Editing a minibinder against a cobalamin-binding domain

The starting design is a 73-residue helical minibinder that lays its first and third helices against a bacterial cobalamin B12-binding domain-containing protein.

Target sequence: MRVLVAKVGLDGHDRGAKVVTQMLREAGMEVTYLGIHQTCEAIVEAAIQEDVDVLGLSSLGGGHLVYTRTIIELLREKGAGDTPVVVGGTLPVEDIPALEAMGVRAVFPAGSLMTDIVREIRRLAPGPADPA

Starting design: PSFAEILRQKRLFEEIFDYYVDLFEDVMDGIGTKAERLRQLEEIEEYARQIRIEQYKRSFREYFAFQRRLIAR

The predicted pose of the binder on its target:
Amino acid sequence: MRVLVAKVGLDGHDRGAKVVTQMLREAGMEVTYLGIHQTCEAIVEAAIQEDVDVLGLSSLGGGHLVYTRTIIELLREKGAGDTPVVVGGTLPVEDIPALEAMGVRAVFPAGSLMTDIVREIRRLAPGPADPA
Amino acid sequence: PSFAEILRQKRLFEEIFDYYVDLFEDVMDGIGTKAERLRQLEEIEEYARQIRIEQYKRSFREYFAFQRRLIAR
């Protein structure tokens, strides 16, 4: 199972994204971590190039609604609109409905359990059948 | 619990998590001995005893167990 983890936006803080990356790897997932200061275009191109099963965005407030919407729109434009997008990190609870409305499949705010994160990402990943 | 206490607990969680992430980075970079890192983790665990919200307590229990596994490698 391939997961891409990226830090959205302009802030240089990768608070928690590296921990989540290591946690998912320990759970047996093949995880690519893009790091900080990535553009929406670079994130989407990496997700398509790696043929990821799930795209995870790590957010620290500010621009997360705009950047997440942009990423989902770009995925759709490039024929990868079925790629599940999840968002985690420090974000206002009142923004969760807006994230869900734009197509985010799961949101993991502060206090989310590691076991819940792993379970939800596994649930969202496509079955093993294609291209096998 | 009051709204003000909920906000205080959220900020406390974030502060403690910052210490946790600092330790995580040192562990992943191989900085320090296992004994030194376990002591630092125990200090963070002691600080986390101030967390009163059950969901945050459960989350830290999972993070602390995970960190112990990383240190043991």

Binder helix 1 runs across the target helix bearing G16, V19 and Q22. Binder helix 3 follows the target loop from G111 to L113, then reaches M114, T115 and E26. All structures and binding outcomes here come from computation, and none is measured.

Each step edits the parent, meaning the best design so far. Edited residues belong to the binder, and the residues they touch belong to the target.

1. Binder Y63 rests against target V19 and M114. What does Y63R do? Result: Predicted affinity falls. The variant has no reliable pose, but a charged arginine probably suits these nonpolar neighbours poorly.

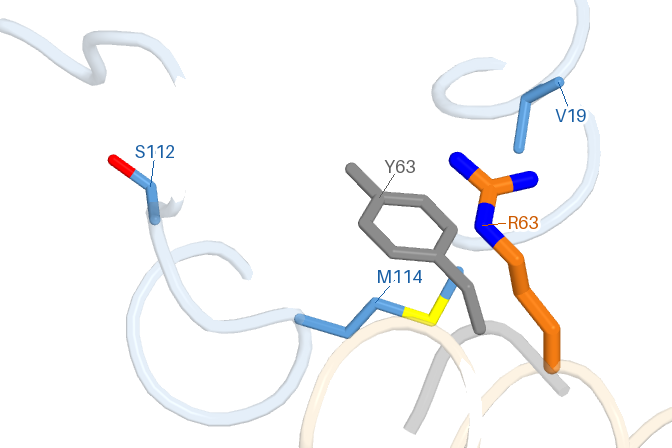
Y63R laid onto the parent's pose near V19, S112 and M114, with the old side chain gray, the new one orange and target residues blue. Each close-up shows one of several predicted models, with close polar atoms joined by dashes; some don't hold up in repeat predictions, and the text doesn't count them.

2. Y20 also leans on target V19. How does Y20L fare? Result: It is predicted to impair binding, and the new contacts are uncertain. Leucine is hydrophobic, but may lack the ring's reach.

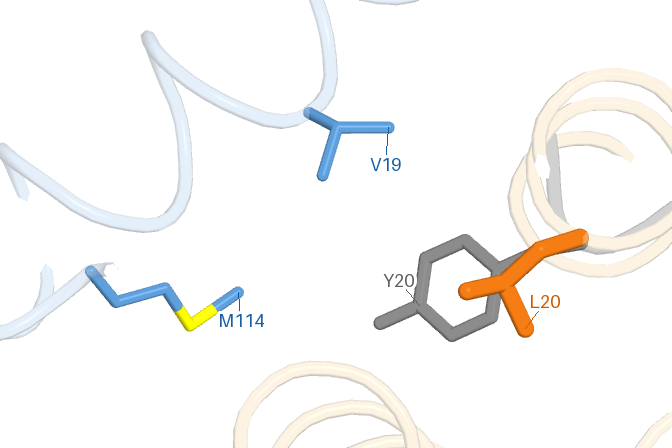
Y20L beside target V19 and M114.

3. Y56 lies against target G111. What follows from Y56N? Result: Predicted affinity is lower, with no dependable placement. Glycine leaves the loop backbone accessible, and a broad ring plausibly covers it better than a small amide.

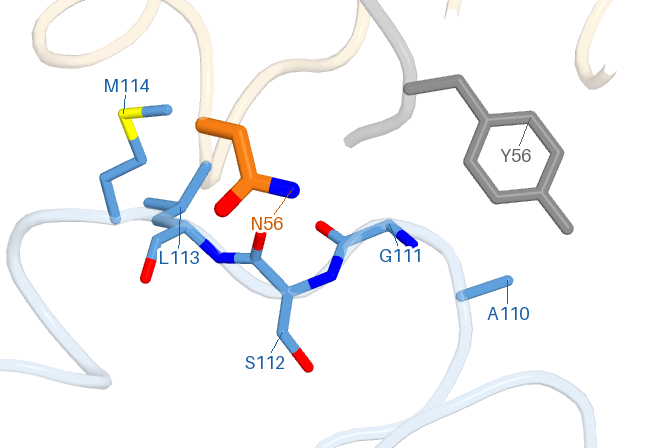
Y56N overlaid on the parent's pose, with target A110 through M114.

4. F13 touches target G111, E14 grazes T90, Q55 hydrogen-bonds to the G111 backbone, and L70 meets Q22 and E26. What does F13L/E14S/Q55T/L70N do? Result: Predicted affinity falls, and the pose is unresolved. Shorter side chains may lose their hold on the target loops, though no single edit can be blamed.

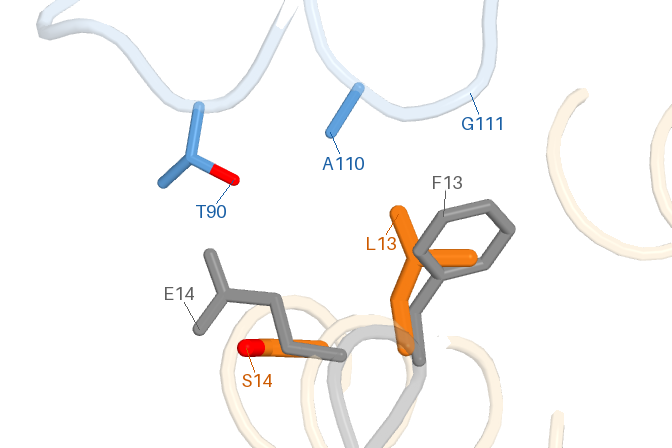
F13L and E14S near target T90, A110 and G111.

5. Y63 contacts target V19 and M114. What about Y63H? Result: Predicted affinity rises, and this becomes the parent. H63 keeps only the M114 contact. Elsewhere, the backbone of binder D18 gains a hydrogen bond to target R15, while binder S59 loses its bond to the S112 backbone. The compact, mostly neutral ring may let the helices settle differently.

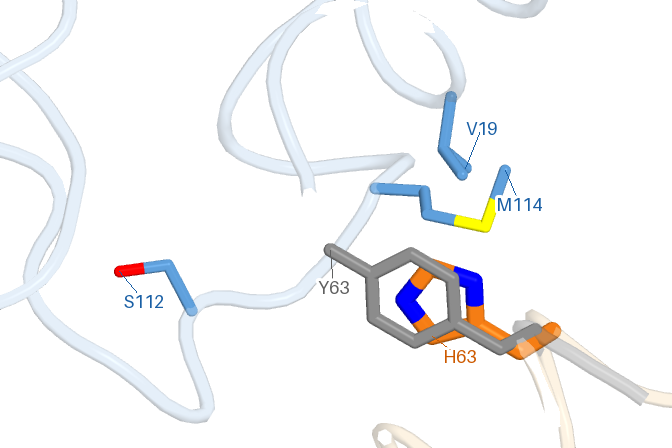
Y63H with target V19, S112 and M114.

6. D18 holds target R15 through a salt bridge and that backbone hydrogen bond. How does D18E fare? Result: Predicted affinity falls sharply, and no trustworthy pose emerges. The charge is unchanged, so the extra length may be awkward in this particular parent.

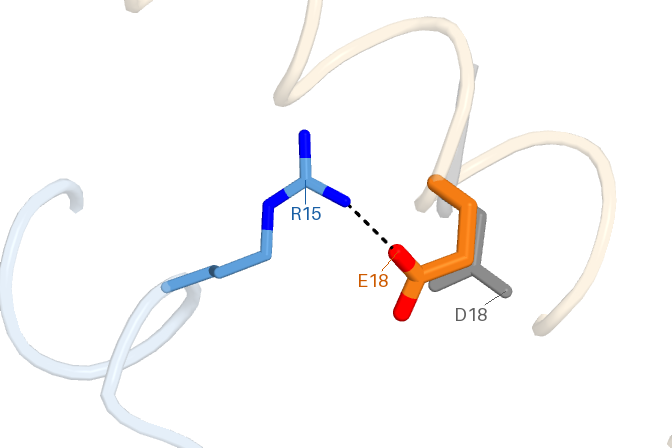
D18E beside target R15.

7. D22 also forms a salt bridge with target R15. What does D22V do? Result: It is predicted to impair binding greatly. The new arrangement is uncertain, but valine cannot pair with arginine's charge, a likely cost.

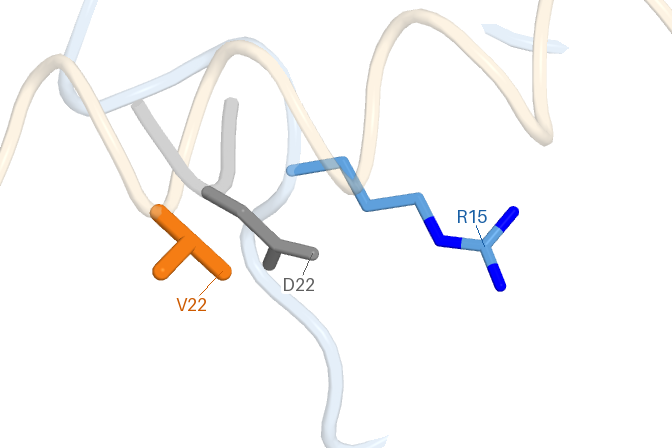
D22V beside target R15.

8. D22 pairs with target R15, F24 covers K18, V19 and Q22, Y56 meets G111, and R58 lies along L113. What follows from D22A/F24Y/Y56L/R58W? Result: Predicted affinity is far lower, with no settled pose. Losing the acid and the ring at 56 echoes steps 7 and 3, but the four effects cannot be separated.

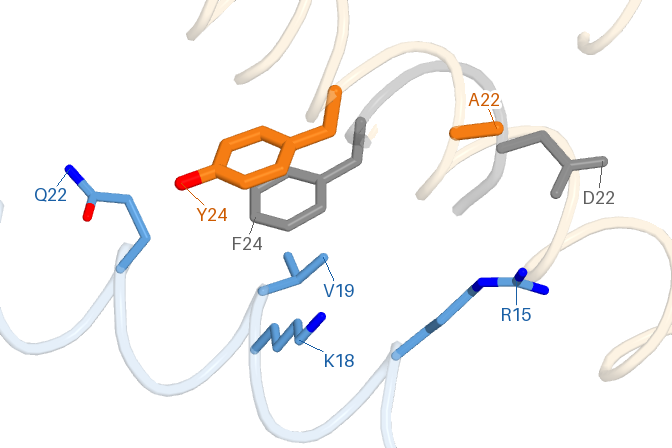
F24Y and D22A with target R15, K18, V19 and Q22.

9. F24 sits on the target helix, E25 pairs with R15, and L70 touches Q22. E62 nestles against L113 through T115, hydrogen-bonding to the M114 and T115 backbone and the T115 side chain. How does F24P/E25I/E62A/L70V fare? Result: Predicted affinity falls steeply, and the binder cannot be placed reliably. Proline may distort helix 1, while isoleucine and alanine cannot make the polar bonds of the glutamates.

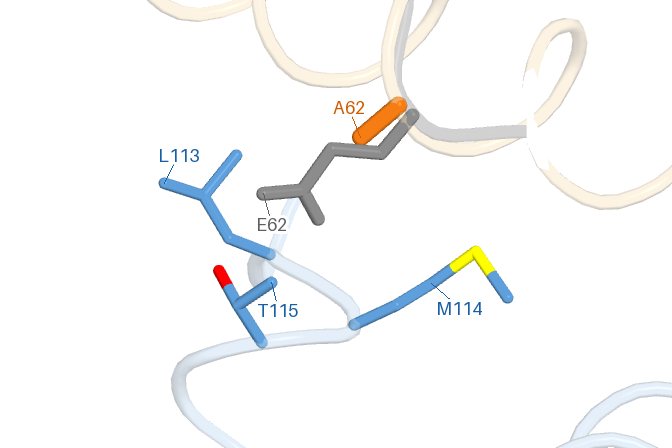
E62A laid onto the parent's pose near target L113, M114 and T115.

10. R73, at the binder's tail, forms a salt bridge with target E26. What does R73T do? Result: Predicted affinity is much lower. The contacts are unresolved, but short, neutral threonine presumably gives up a charge pair that secures this end.

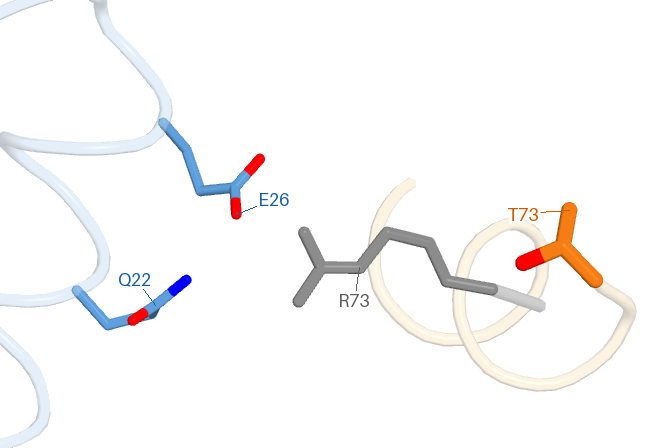
R73T overlaid on the parent's pose, with target Q22 and E26.

11. F17, Y20, S59 and H63 touch target G16, V19, G111 and M114, respectively. What about F17K/Y20F/S59F/H63F? Result: The set is predicted to impair binding severely and yields no credible pose. A charge beside G16 or crowding at G111 could be responsible, though neither is tested alone.

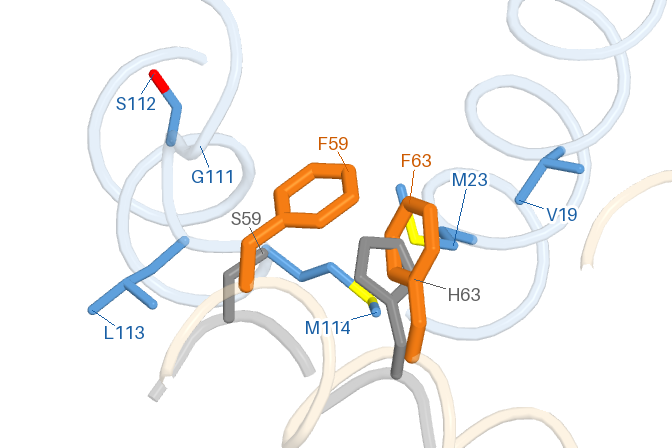
S59F and H63F among target V19, M23 and G111 through M114.

12. F17 lies over target G16, and F24 spans K18, V19 and Q22. What does F17M/F24W do? Result: Predicted affinity falls a long way, leaving the pose in doubt. Methionine may cover the glycine poorly, tryptophan may be too bulky at 24, or both.

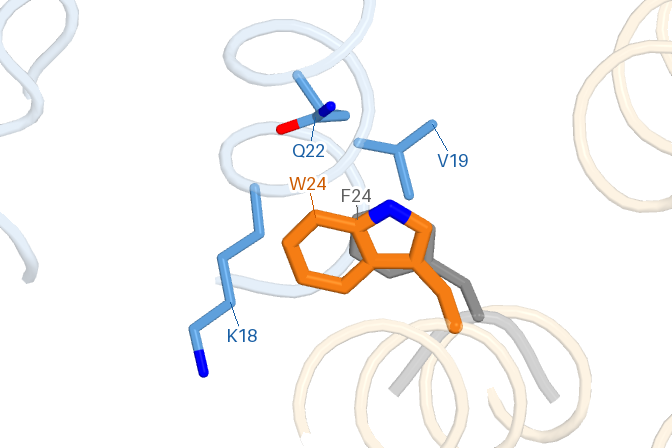
F24W against target K18, V19 and Q22.

13. E62 contacts target L113, M114 and T115, hydrogen-bonding to the latter two. How does E62Q fare? Result: It is predicted to improve binding and is carried forward. Q62 makes the same contacts, so they do not explain the gain. A neutral amide may simply be cheaper to withdraw from water than a carboxylate.

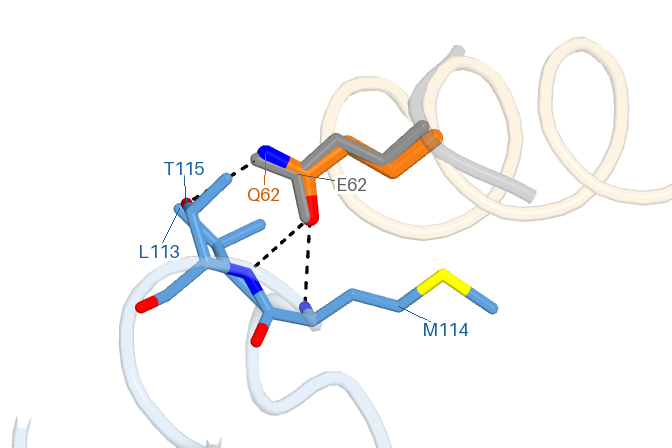
E62Q with target L113, M114 and T115.

14. E14 only brushes target T90, while F24 presses on K18, V19 and Q22. What follows from E14D/F24L? Result: Predicted affinity is far lower, and no clear pose forms. The lost ring is the likelier cause given its wider contact, but the edits are not separated.

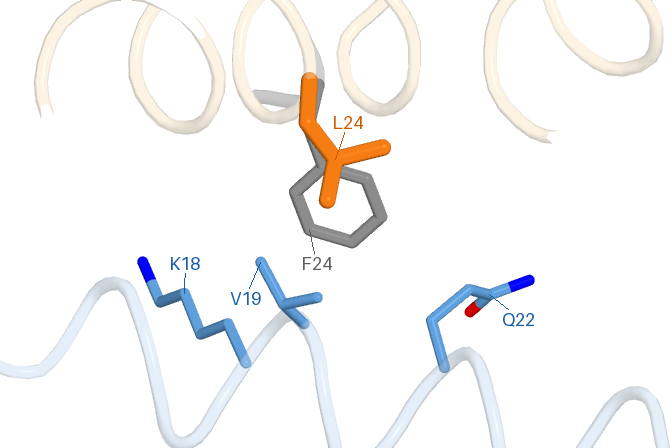
F24L against target K18, V19 and Q22.

15. Y56 covers target G111, and R58 rests on L113. What does Y56R/R58H do? Result: The pair is predicted to impair binding heavily, with uncertain contacts. As in step 3, removing the ring over G111 may matter, although R58H could contribute.

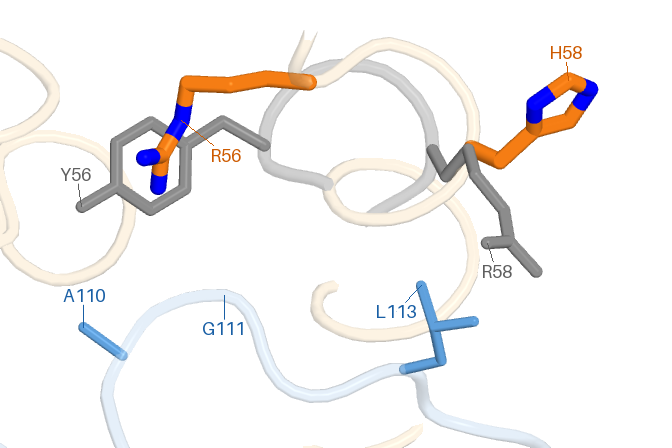
Y56R and R58H laid onto the parent's pose near target A110, G111 and L113.

16. In this parent, F13 touches target A110 and G111, E14 grazes T90, the D18 backbone hydrogen-bonds to R15, and R58 meets L113. What about F13Y/E14L/D18E/R58E? Result: Predicted affinity is higher, and all four edits are kept. Y13 and E58 retain their predecessors' partners, L14 skims T90 and A110, and E18 forms a salt bridge with R15. Binder Q62 loses contact with L113. D18E alone was very costly in step 6, so its effect seems to depend on the surrounding sequence, or the other edits outweigh it.

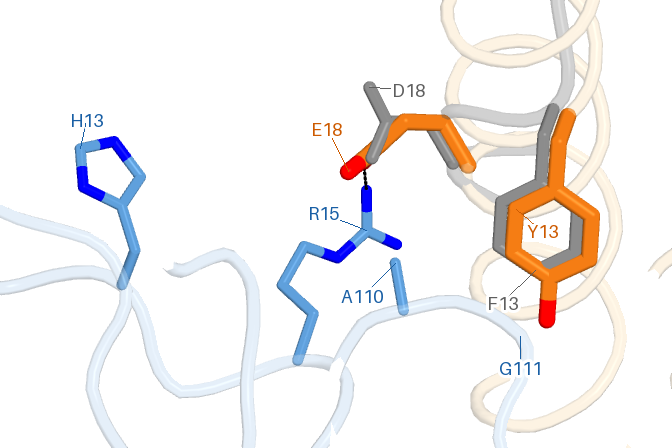
F13Y and D18E with target H13, R15, A110 and G111.

17. Y13 lies on target A110 and G111, and Y20 on V19. How does Y13T/Y20V fare? Result: Predicted affinity falls sharply, without a dependable pose. Both replacements are short and beta-branched, so they probably cover less of the target and favor the helix less.

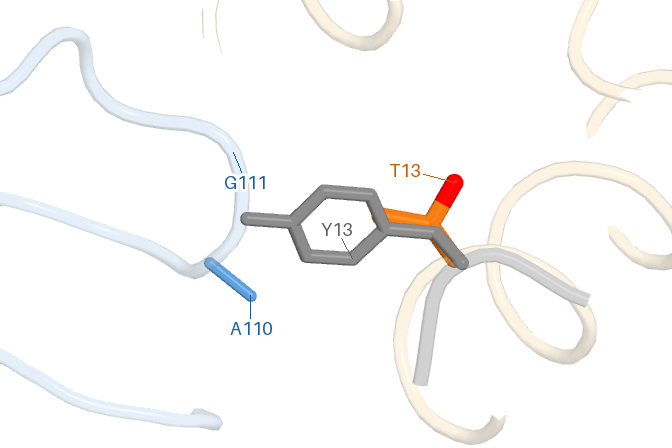
Y13T beside target A110 and G111.

18. F17 rests on target G16, while Q67 has no consistent partner on the target. What does F17W/Q67L do? Result: Predicted affinity rises, and both edits are kept. W17 reaches V19 as well as G16, while L67 still makes no lasting contact. The larger ring is the likelier source of the gain, though it is not tested alone.

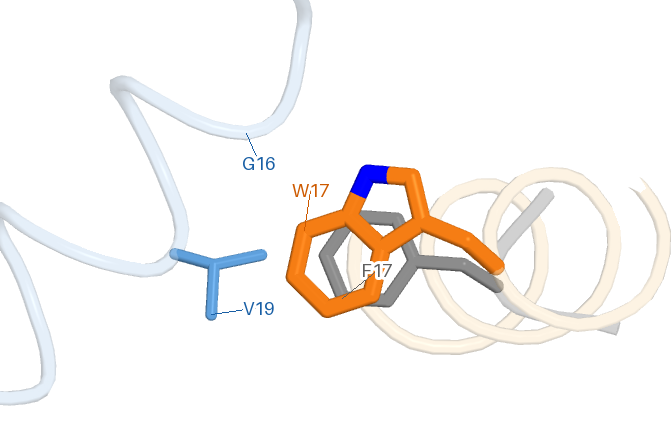
F17W against target G16 and V19.

The best design overall comes from step 18. It carries F13Y/E14L/F17W/D18E/R58E/E62Q/Y63H/Q67L, and its predicted affinity is far higher than that of the starting design.

Final design: PSFAEILRQKRLYLEIWEYYVDLFEDVMDGIGTKAERLRQLEEIEEYARQIRIEQYKESFRQHFAFLRRLIAR

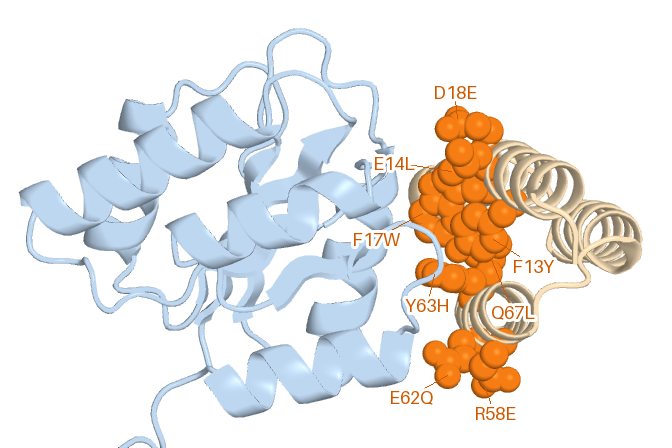
The final complex, with the target pale blue, the binder pale orange and side chains that differ from the start as orange spheres.

Against this target, the predictions favor aromatic rings over glycines and nearby nonpolar surface: binder Y13 and Y56 on the G111 loop, W17 on G16 and V19, Y20 on V19, and F24 across K18, V19 and Q22. Binder F66, never edited, spans target Q22, M23, E26 and M114. At binder position 63, histidine is preferred to tyrosine or arginine.

They also favor matched polar partners: acids at binder positions 18, 22 and 25 around target R15, arginine at 73 opposite E26, and glutamine at 62 bonding to M114 and T115, with binder Q55 bonding to the G111 backbone. Single edits argue against replacing the rings at 20 or 56 with smaller side chains, putting arginine at 63, or removing the charges at 22 and 73. Combined edits suggest, less firmly, keeping phenylalanine at 24, rings at 13 and 17, and a small residue at 59.